User: The target is a helix-turn-helix DNA binding domain protein from unclassified Caudoviricetes: MSTSHMDMSGQILAALRRKAEAMTVGEVVDAVHRASGIRWHRSSVERALRRMVAGGMVDAVRQEAGSPRFEVTQ
The starting antibody Fv, with each chain numbered sequentially: VH: QVQLQQSGAELVKPGASVKLSCTPSGFDITKYLMQWVKQRPEQGLEWIGRILPQVGVTKYDPKFQGKATITADTSSNTAYLQLSSLTSEDTAVYYCASLELSYYSDDYKIYWGQGTTVTVSS VL: DIEMTQSPSSLGVSVGEKVTMSCKSSQNLLVFDDADNALAWYQQKPGQSPKLLIYWSSTRDSGVPDRFTGTGSGTDFTLTISSVKAEDLAVYYCQQFLAVPLTFGAGTKLELK

Backbone model:
């Protein structure tokens, strides 16, 4: 059974799949907001991304400067 | 608890190829990111690469490009590591390690096989 | 590639002793704020597969005794065993999981005196 937690995580994954390029946390928040009308707290999105990185669904993309970026595991 | 069953030990000659297998017990391989790790005698762990069996995409450490080929067969629920053009440097224990795919759990669910010993002997 | 450097290569200890071992990465492993470093610690006993002890630099895996503690952030990490038991004889590896290829340190071998 889905929960609101699962719904946010699914929205994040969908947003990452739609973009051809890796996104920052802020870009993910914005992309999910545009697609769903819901602006999740940044910290909630970060926590979900951490789970997805640990869970093999998302890769972190190291940046020399600036915020880390995230993309669906290739 | 997930268990990964690896194929038996291999004694092979230089120049040959070998194909190792790794099968999750009772669980669908498409639920995992399957990884392979090499350990030479009395040496450390080397990550070889991974496959996402759900879609068949792979990533390799560049050091193993051309040496290792990772595949998965979802119908037999098995991941494979093929090693080609074997030399004494390939004598090692080869582990498979599976990461359970998840996007809503805080757990880091990684499981290791028992390892397969490959001995390359002239 | 992200290089992982462990020290010391081996360490002799007595049962009950506190031990620490170091892991340094060539690149910053911080994914989010200070607490979220993409670093794991593994224990490997003779003849056995590696066993996950700690992930996200400081989170103990289920069933790992609380005598094992991971600390550090960025590029410098430490594994501490507060009171060594005989069953802790093993090689300990750190591993980064920030970027492909994933990489391990060379290991710290823990031996009883």
């Amino acid at each position: 059974m889905s929960t609101s937690h699962m719904d946010m995580s699914g929205q994040i994954l969908a947003a990452l799949r739609r973009k051809a390029e890796a996104m920052t946390v802020g870009e993910v928040v914005d992309a999910v907001h545009r697609a769903s009308g819901i602006r999740w707290h940044r910290s909630s999105v970060e926590r979900a991304l951490r789970r997805m990185v640990a869970g093999g669904m998302v890769d972190a993309v190291r940046q020399e400067a600036g915020s880390p970026r995230f993309e669906v595991t290739q | 608890q997930v268990q990964l069953q690896q194929s038996g030990a291999e004694l092979v000659k230089p120049g040959a190829s070998v194909k190792l297998s790794c099968t999750p017990s009772g669980f669908d391989i498409t639920k995992y990111l399957m990884q392979w790790v090499k350990q030479r005698p009395e040496q450390g762990l080397e990550w070889i690469g991974r496959i996402l069996p759900q879609v068949g995409v792979t990533k390799y450490d560049p050091k193993f490009q051309g040496k290792a080929t990772i595949t998965a067969d979802t119908s037999s629920n098995t991941a494979y590591l093929q090693l080609s053009s074997l030399t004494s440097e390939d004598t090692a224990v080869y582990y498979c390690a599976s990461l359970e795919l998840s996007y809503y759990s805080d757990d880091y669910k990684i499981y290791w096989g028992q390892g397969t010993t490959v001995t390359v002997s002239s | 590639d992200i290089e992982m450097t462990q020290s010391p290569s081996s360490l002799g200890v007595s049962v009950g002793e506190k031990v620490t071992m170091s892991c340094k990465s060539s690149q910053n492993l911080l994914v989010f704020d200070d607490a979220d470093n993409a670093l794991a610690w593994y224990q490997q006993k003779p003849g056995q597969s590696p066993k996950l002890l700690i992930y996200w630099s400081s989170t103990r895996d289920s069933g790992v005794p609380d005598r094992f503690t991971g600390t550090g952030s960025g590029t410098d990490f430490t594994l501490t065993i507060s009171s060594v038991k005989a069953e802790d004889l093993a090689v300990y590896y750190c591993q980064q999981f920030l970027a492909v290829p994933l990489t391990f340190g060379a290991g710290t071998k823990l031996e009883l005196k």

Expert: All structures and binding effects here are computed predictions, not experimental findings.

User: The first trial changes heavy-chain Arg50 to Lys, Tyr103 to Phe and Ser105 to Val. Respectively, these bond with target Asp59 and Gln74; contact Ser9, Met52 and Met57; and graze Arg51. Keep or toss?

Expert: Toss; predicted binding worsens. No reliable pose emerges to explain why, and the starting design remains the parent sequence.

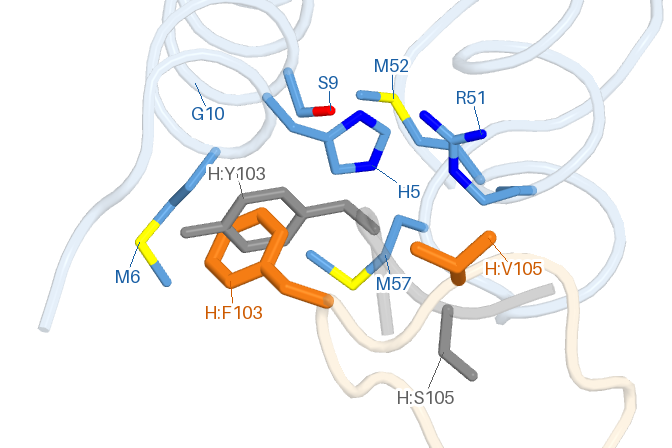
Heavy-chain Tyr103 to Phe and Ser105 to Val (old gray, new orange), overlaid on the parent pose near target Arg51, Met52 and Met57 (blue). In every panel, a dashed line is a polar contact in that particular model; the text follows the consensus of the predictions, so the two can differ.

User: Heavy-chain Tyr108 touches target Ala54; light-chain Phe32 touches target Glu46, Leu49, Arg50 and Phe70. Might Tyr108 to Ser with Phe32 to Ile make a weaker binder?

Expert: Yes, a weaker one, as modelled. Its placement is uncertain, but losing two aromatic rings may cost packing.

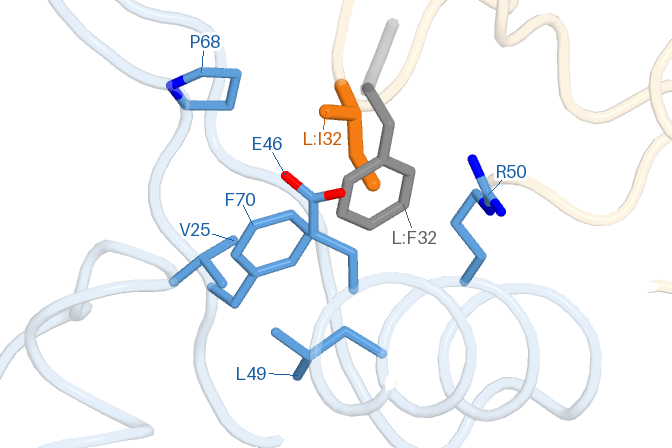
Light-chain Phe32 to Ile near target Leu49 and Phe70.

User: Assume heavy-chain Tyr103 to Glu and Tyr108 to Arg, plus light-chain Val31 to Tyr, where valine contacts target Phe70. Does binding drop?

Expert: Yes, it's predicted to drop. The geometry is unreliable, though glutamate probably suits the target's nonpolar methionines poorly.

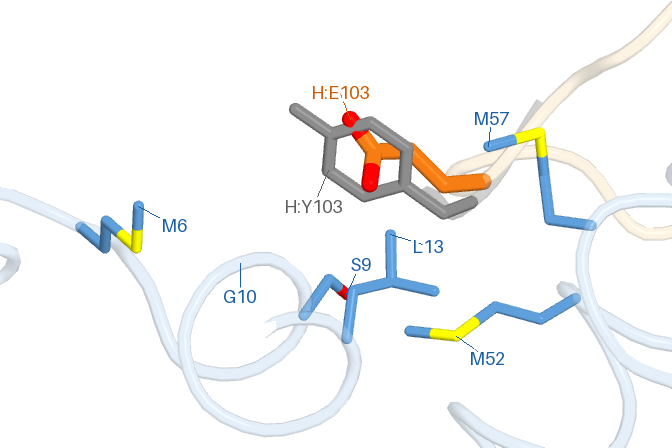
Heavy-chain Tyr103 to Glu near target Met52 and Met57.

User: Heavy-chain Asp106 to Glu, with light-chain Val31 to Leu and Ser57 to Gly: good idea or bad? Asp106 salt-bridges target Arg51; Ser57 has no stable contact.

Expert: Good idea; predicted affinity rises, and all three enter the parent sequence. Glu106 keeps the bridge, Gly57 stays unengaged, and Leu31 reaches target Arg50 as well as Phe70. That extra packing may contribute.

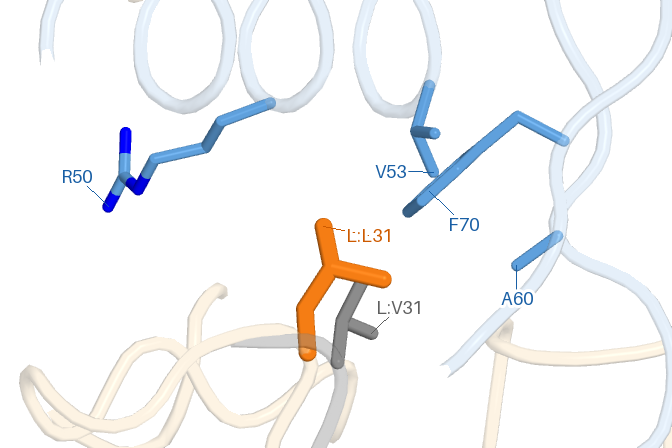
Light-chain Val31 to Leu near target Arg50 and Phe70.

User: Heavy-chain Leu99 and Leu101 cover target Gly56, the latter also Met57. Indicate how Leu99 to Tyr and Leu101 to Thr, with light-chain Phe32 to Tyr, affect binding.

Expert: They lower predicted binding sharply, leaving no dependable pose. Added bulk and hydroxyls may disrupt close nonpolar contacts.

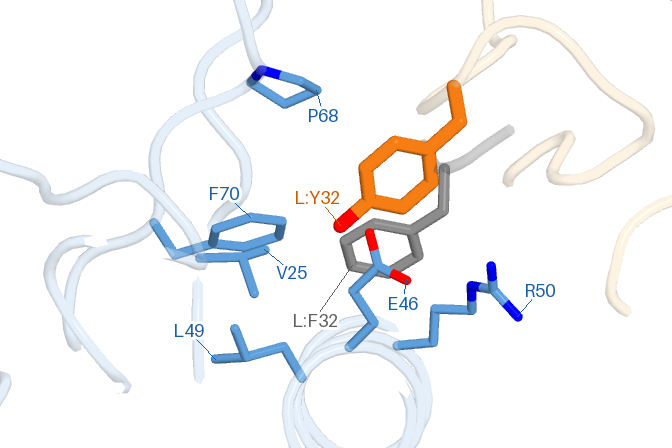
Light-chain Phe32 to Tyr near target Val25, Leu49 and Phe70.

User: Heavy-chain Tyr104 hydrogen-bonds to target Asp7; light-chain Leu98 grazes target Ala60. Do heavy-chain Tyr104 to Arg and Glu106 to Arg, with light-chain Leu98 to Thr, strengthen binding?

Expert: No, computed binding weakens. Arg104 salt-bridges target Asp7 and Thr98 brushes target Arg62, but Arg106 loses the bridge to target Arg51. Repulsion there may outweigh contacts gained elsewhere.

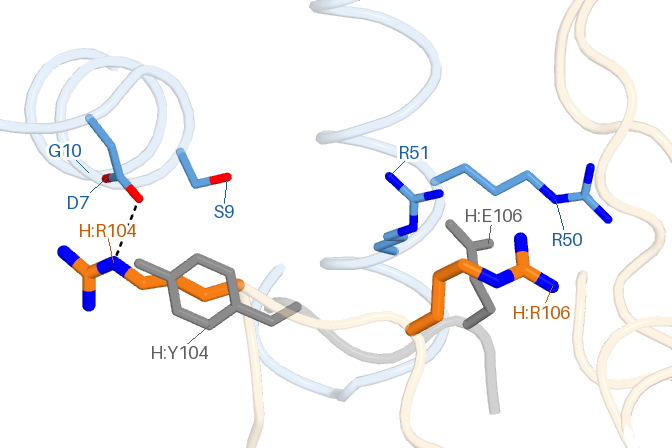
Heavy-chain Tyr104 to Arg and Glu106 to Arg near target Asp7 and Arg51.

User: Heavy-chain Arg50 to Gln and Tyr104 to Asp replace the partners of target Asp59 and Asp7. Keep or toss?

Expert: Toss; modelled binding worsens. Gln50 and Asp104 only skim target Thr73 and Arg51, respectively. Losing a salt bridge, hydrogen bonds and nearby packing probably hurts.

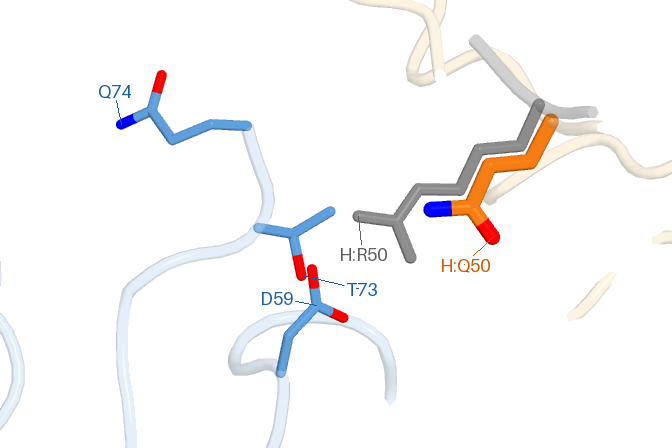
Heavy-chain Arg50 to Gln near target Asp59 and Gln74.

User: Heavy-chain Tyr103 now contacts target Ser9, Leu13, Met52 and Met57. I wonder whether Tyr103 to Trp with neighbouring Tyr104 to Trp makes a weaker binder.

Expert: Not weaker, just about equivalent in prediction, so the parent sequence stands. Trp103 keeps those contacts, suggesting room for a larger ring, while Trp104 leaves target Asp7 and grazes Arg51.

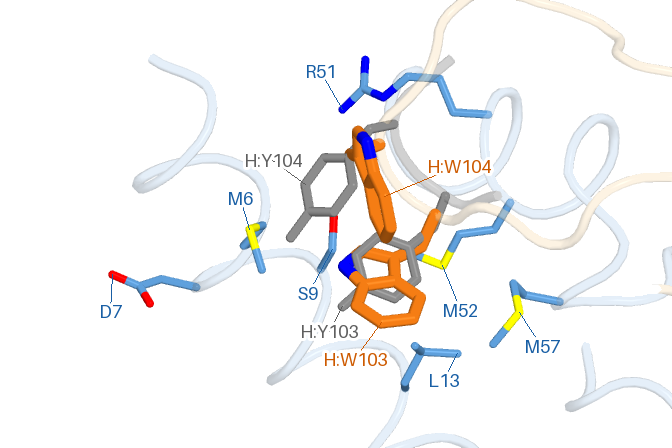
Heavy-chain Tyr103 to Trp and Tyr104 to Trp near target Asp7 and Met52.

User: Assume heavy-chain Val57 to Tyr and Leu99 to Glu, plus light-chain Phe32 to Lys. Val57 rests against target Gln74. Does binding drop?

Expert: Yes, it's predicted to drop steeply. No trustworthy pose results; putting charges at two hydrophobic contacts is a plausible cause.

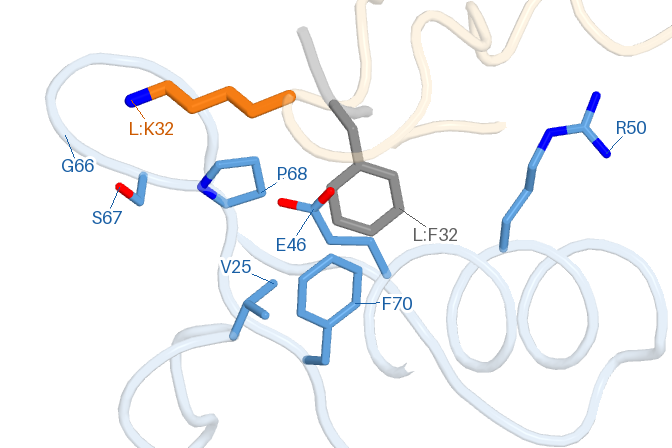
Light-chain Phe32 to Lys, overlaid on the parent pose near target Glu46 and Phe70.

User: Heavy-chain Arg50 to Lys, at the bridge to target Asp59, with light-chain Leu31 to Arg, against target Arg50 and Phe70: good idea or bad?

Expert: Bad idea; expected binding falls greatly. The arrangement is uncertain, but Arg31 could repel target Arg50, and lysine may not reproduce arginine's bonds.

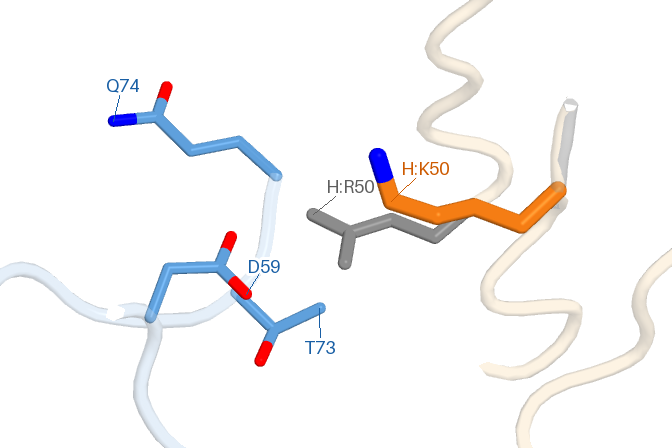
Heavy-chain Arg50 to Lys, overlaid on the parent pose near target Asp59.

User: Heavy-chain Leu52 lightly touches target Thr73. Indicate the effect of heavy-chain Leu52 to Ile and Tyr103 to Phe, with light-chain Leu31 to Arg.

Expert: They lower predicted binding severely, again without a credible pose. Arg31 is suspect after two large losses, though neither trial isolates it.

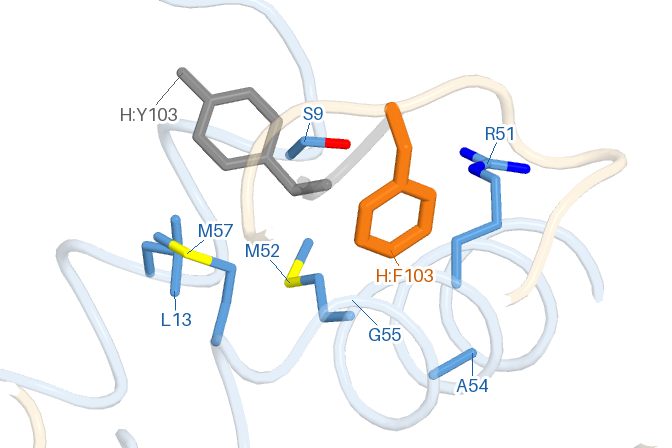
Heavy-chain Tyr103 to Phe, overlaid on the parent pose near target Met52 and Met57.

User: Do heavy-chain Val57 to Thr, beside target Gln74, and Tyr103 to Leu, on the target's methionines, strengthen binding?

Expert: Yes, modelled binding strengthens, and both join the parent sequence. Thr57 still meets target Gln74, while Leu103 holds target Leu13, Met52 and Met57 but releases Ser9. Leucine may fit that greasy patch better, or threonine may suit its polar neighbour.

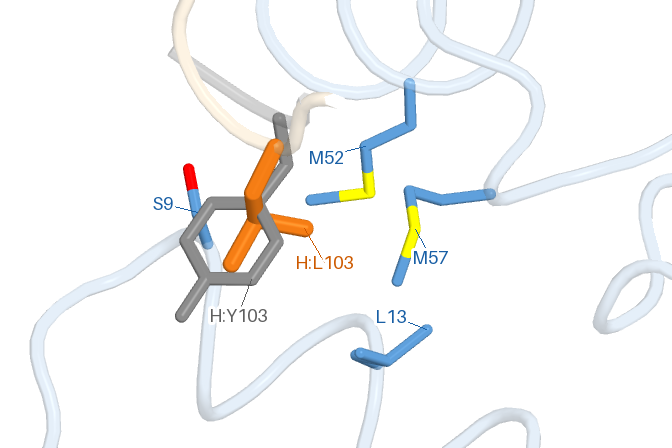
Heavy-chain Tyr103 to Leu near target Leu13, Met52 and Met57.

User: Heavy-chain Ser102 hydrogen-bonds to target Gly55, backbone to backbone. Heavy-chain Leu101 to Val, Ser102 to Asn and Glu106 to Asp: keep or toss?

Expert: Toss; computed binding worsens. Asp106 bridges target Arg47 and Arg51, but Val101 loses target Gly56 and Asn102 loses the backbone bond. The loop probably sits less snugly.

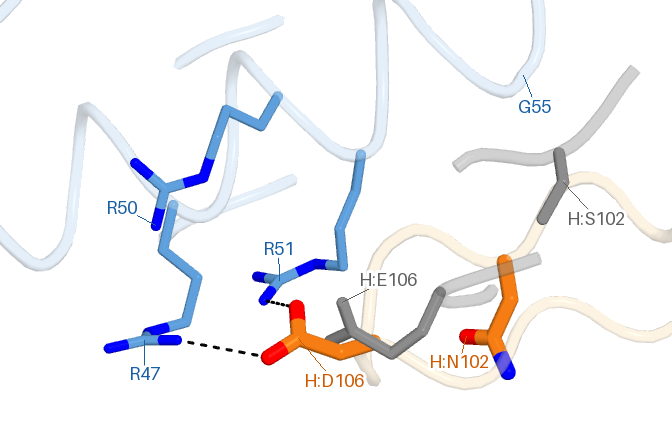
Heavy-chain Ser102 to Asn and Glu106 to Asp near target Arg51 and Gly55.

User: Might heavy-chain Val55 to Leu and Leu101 to Val make a weaker binder? Val55 has no lasting contact.

Expert: Yes, a far weaker one is predicted. Leu55 brushes target Thr73 and Gln74, and Val101 retains only target Met57. Shortening that leucine may hurt, but the contacts don't explain so large a loss.

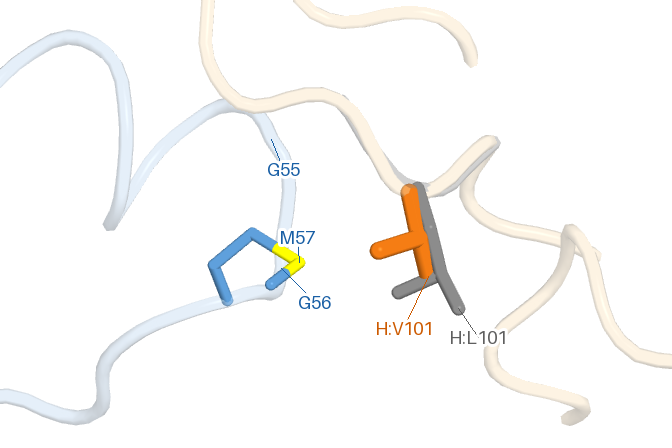
Heavy-chain Leu101 to Val near target Gly56 and Met57.

User: Assume heavy-chain Pro53 to Leu, Ser105 to Thr and Glu106 to Asp. Pro53 is unengaged, Ser105 grazes target Arg51, and Glu106 now bridges target Arg50 and Arg51. Does binding drop?

Expert: Yes, it's predicted to drop. Leu53 and Thr105 add no contacts, and Asp106 bridges only target Arg50. The lost bridge or a loop loosened by removing proline could be responsible.

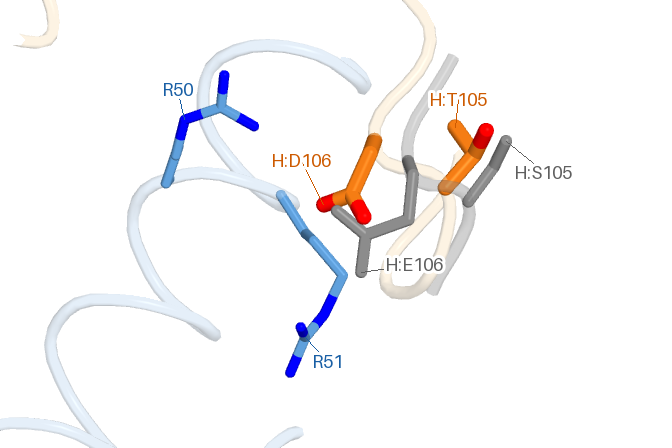
Heavy-chain Ser105 to Thr and Glu106 to Asp near target Arg50 and Arg51.

User: Heavy-chain Leu52 to Trp, Glu100 to Asp and Ser102 to Pro: good idea or bad? Leu52 lies against target Thr73; Glu100 skims target Gly55.

Expert: Bad idea; predicted binding plunges. Trp52 moves to target Met57, Asp100 and Pro102 lack stable contacts, and heavy-chain Arg50 loses its bonds. Proline restricts the backbone and has no amide hydrogen, which may break the bond to target Gly55.

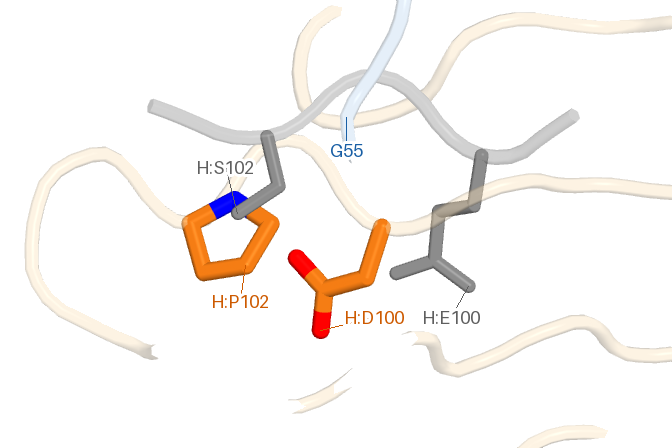
Heavy-chain Glu100 to Asp and Ser102 to Pro near target Gly55.

User: Light-chain Asp36 salt-bridges target Arg50, while light-chain Ala38 makes no consistent contact. Indicate what Asp36 to Lys and Ala38 to Phe, with heavy-chain Glu106 to Asp, do to binding.

Expert: They raise predicted binding, and all three are kept. Phe38 contacts target Arg50, Val53 and Ala54, Lys36 rests against target Arg50, and Asp106 bridges target Arg50 and Arg51. The pose shifts, and heavy-chain Arg50 releases target Asp59 and Gln74. New aromatic packing on the helix may outweigh the lost bridges, though no substitution is isolated.

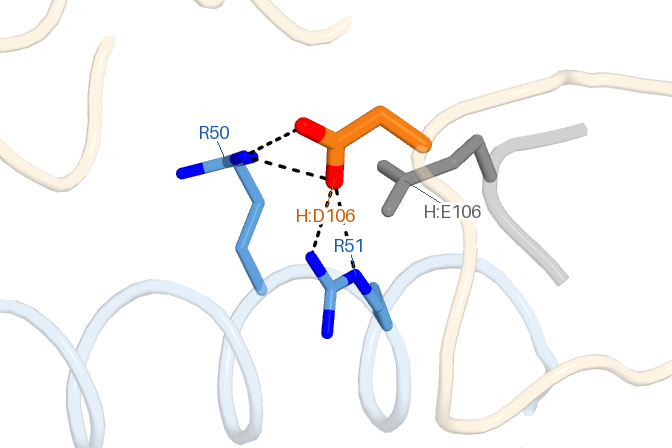
Heavy-chain Glu106 to Asp near target Arg50 and Arg51.

User: Which design is best overall?

Expert: That last one, predicted to bind far better than the start. It carries heavy-chain Thr57 and Leu103 and light-chain Leu31, Lys36, Phe38 and Gly57, with heavy-chain Asp106 restored: VH: QVQLQQSGAELVKPGASVKLSCTPSGFDITKYLMQWVKQRPEQGLEWIGRILPQVGTTKYDPKFQGKATITADTSSNTAYLQLSSLTSEDTAVYYCASLELSLYSDDYKIYWGQGTTVTVSS VL: DIEMTQSPSSLGVSVGEKVTMSCKSSQNLLLFDDAKNFLAWYQQKPGQSPKLLIYWGSTRDSGVPDRFTGTGSGTDFTLTISSVKAEDLAVYYCQQFLAVPLTFGAGTKLELK

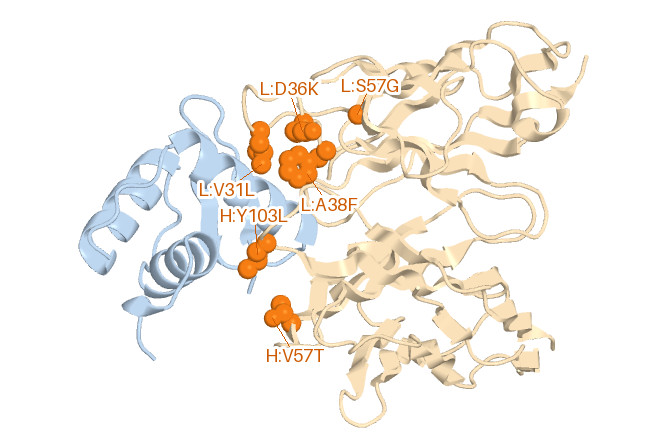
The final complex, with the target pale blue, the binder pale orange and side chains differing from the start as orange spheres.

User: What does this target want from a binder?

Expert: The predictions favor hydrophobic packing around the target helix bearing Arg50 and Arg51, with acidic partners for those arginines. Light-chain Leu31 and Phe32 cover target Phe70, light-chain Phe38 and Trp56 cover target Arg50 and Ala54, and heavy-chain Leu103 meets target Met52. Heavy-chain 106, as Asp or Glu, and light-chain Asp34 supply the negative charges, while heavy-chain Tyr104 hydrogen-bonds to target Asp7.

They disfavor charges at light-chain 31 and 32 or heavy-chain 99 and 103, and arginine at heavy-chain 106. Variants that shorten heavy-chain Leu101, or replace heavy-chain Arg50, heavy-chain Ser102 or light-chain Phe32, also all fare worse, although those trials precede the pose shift. Every trial combines substitutions, so each single-position preference is an inference.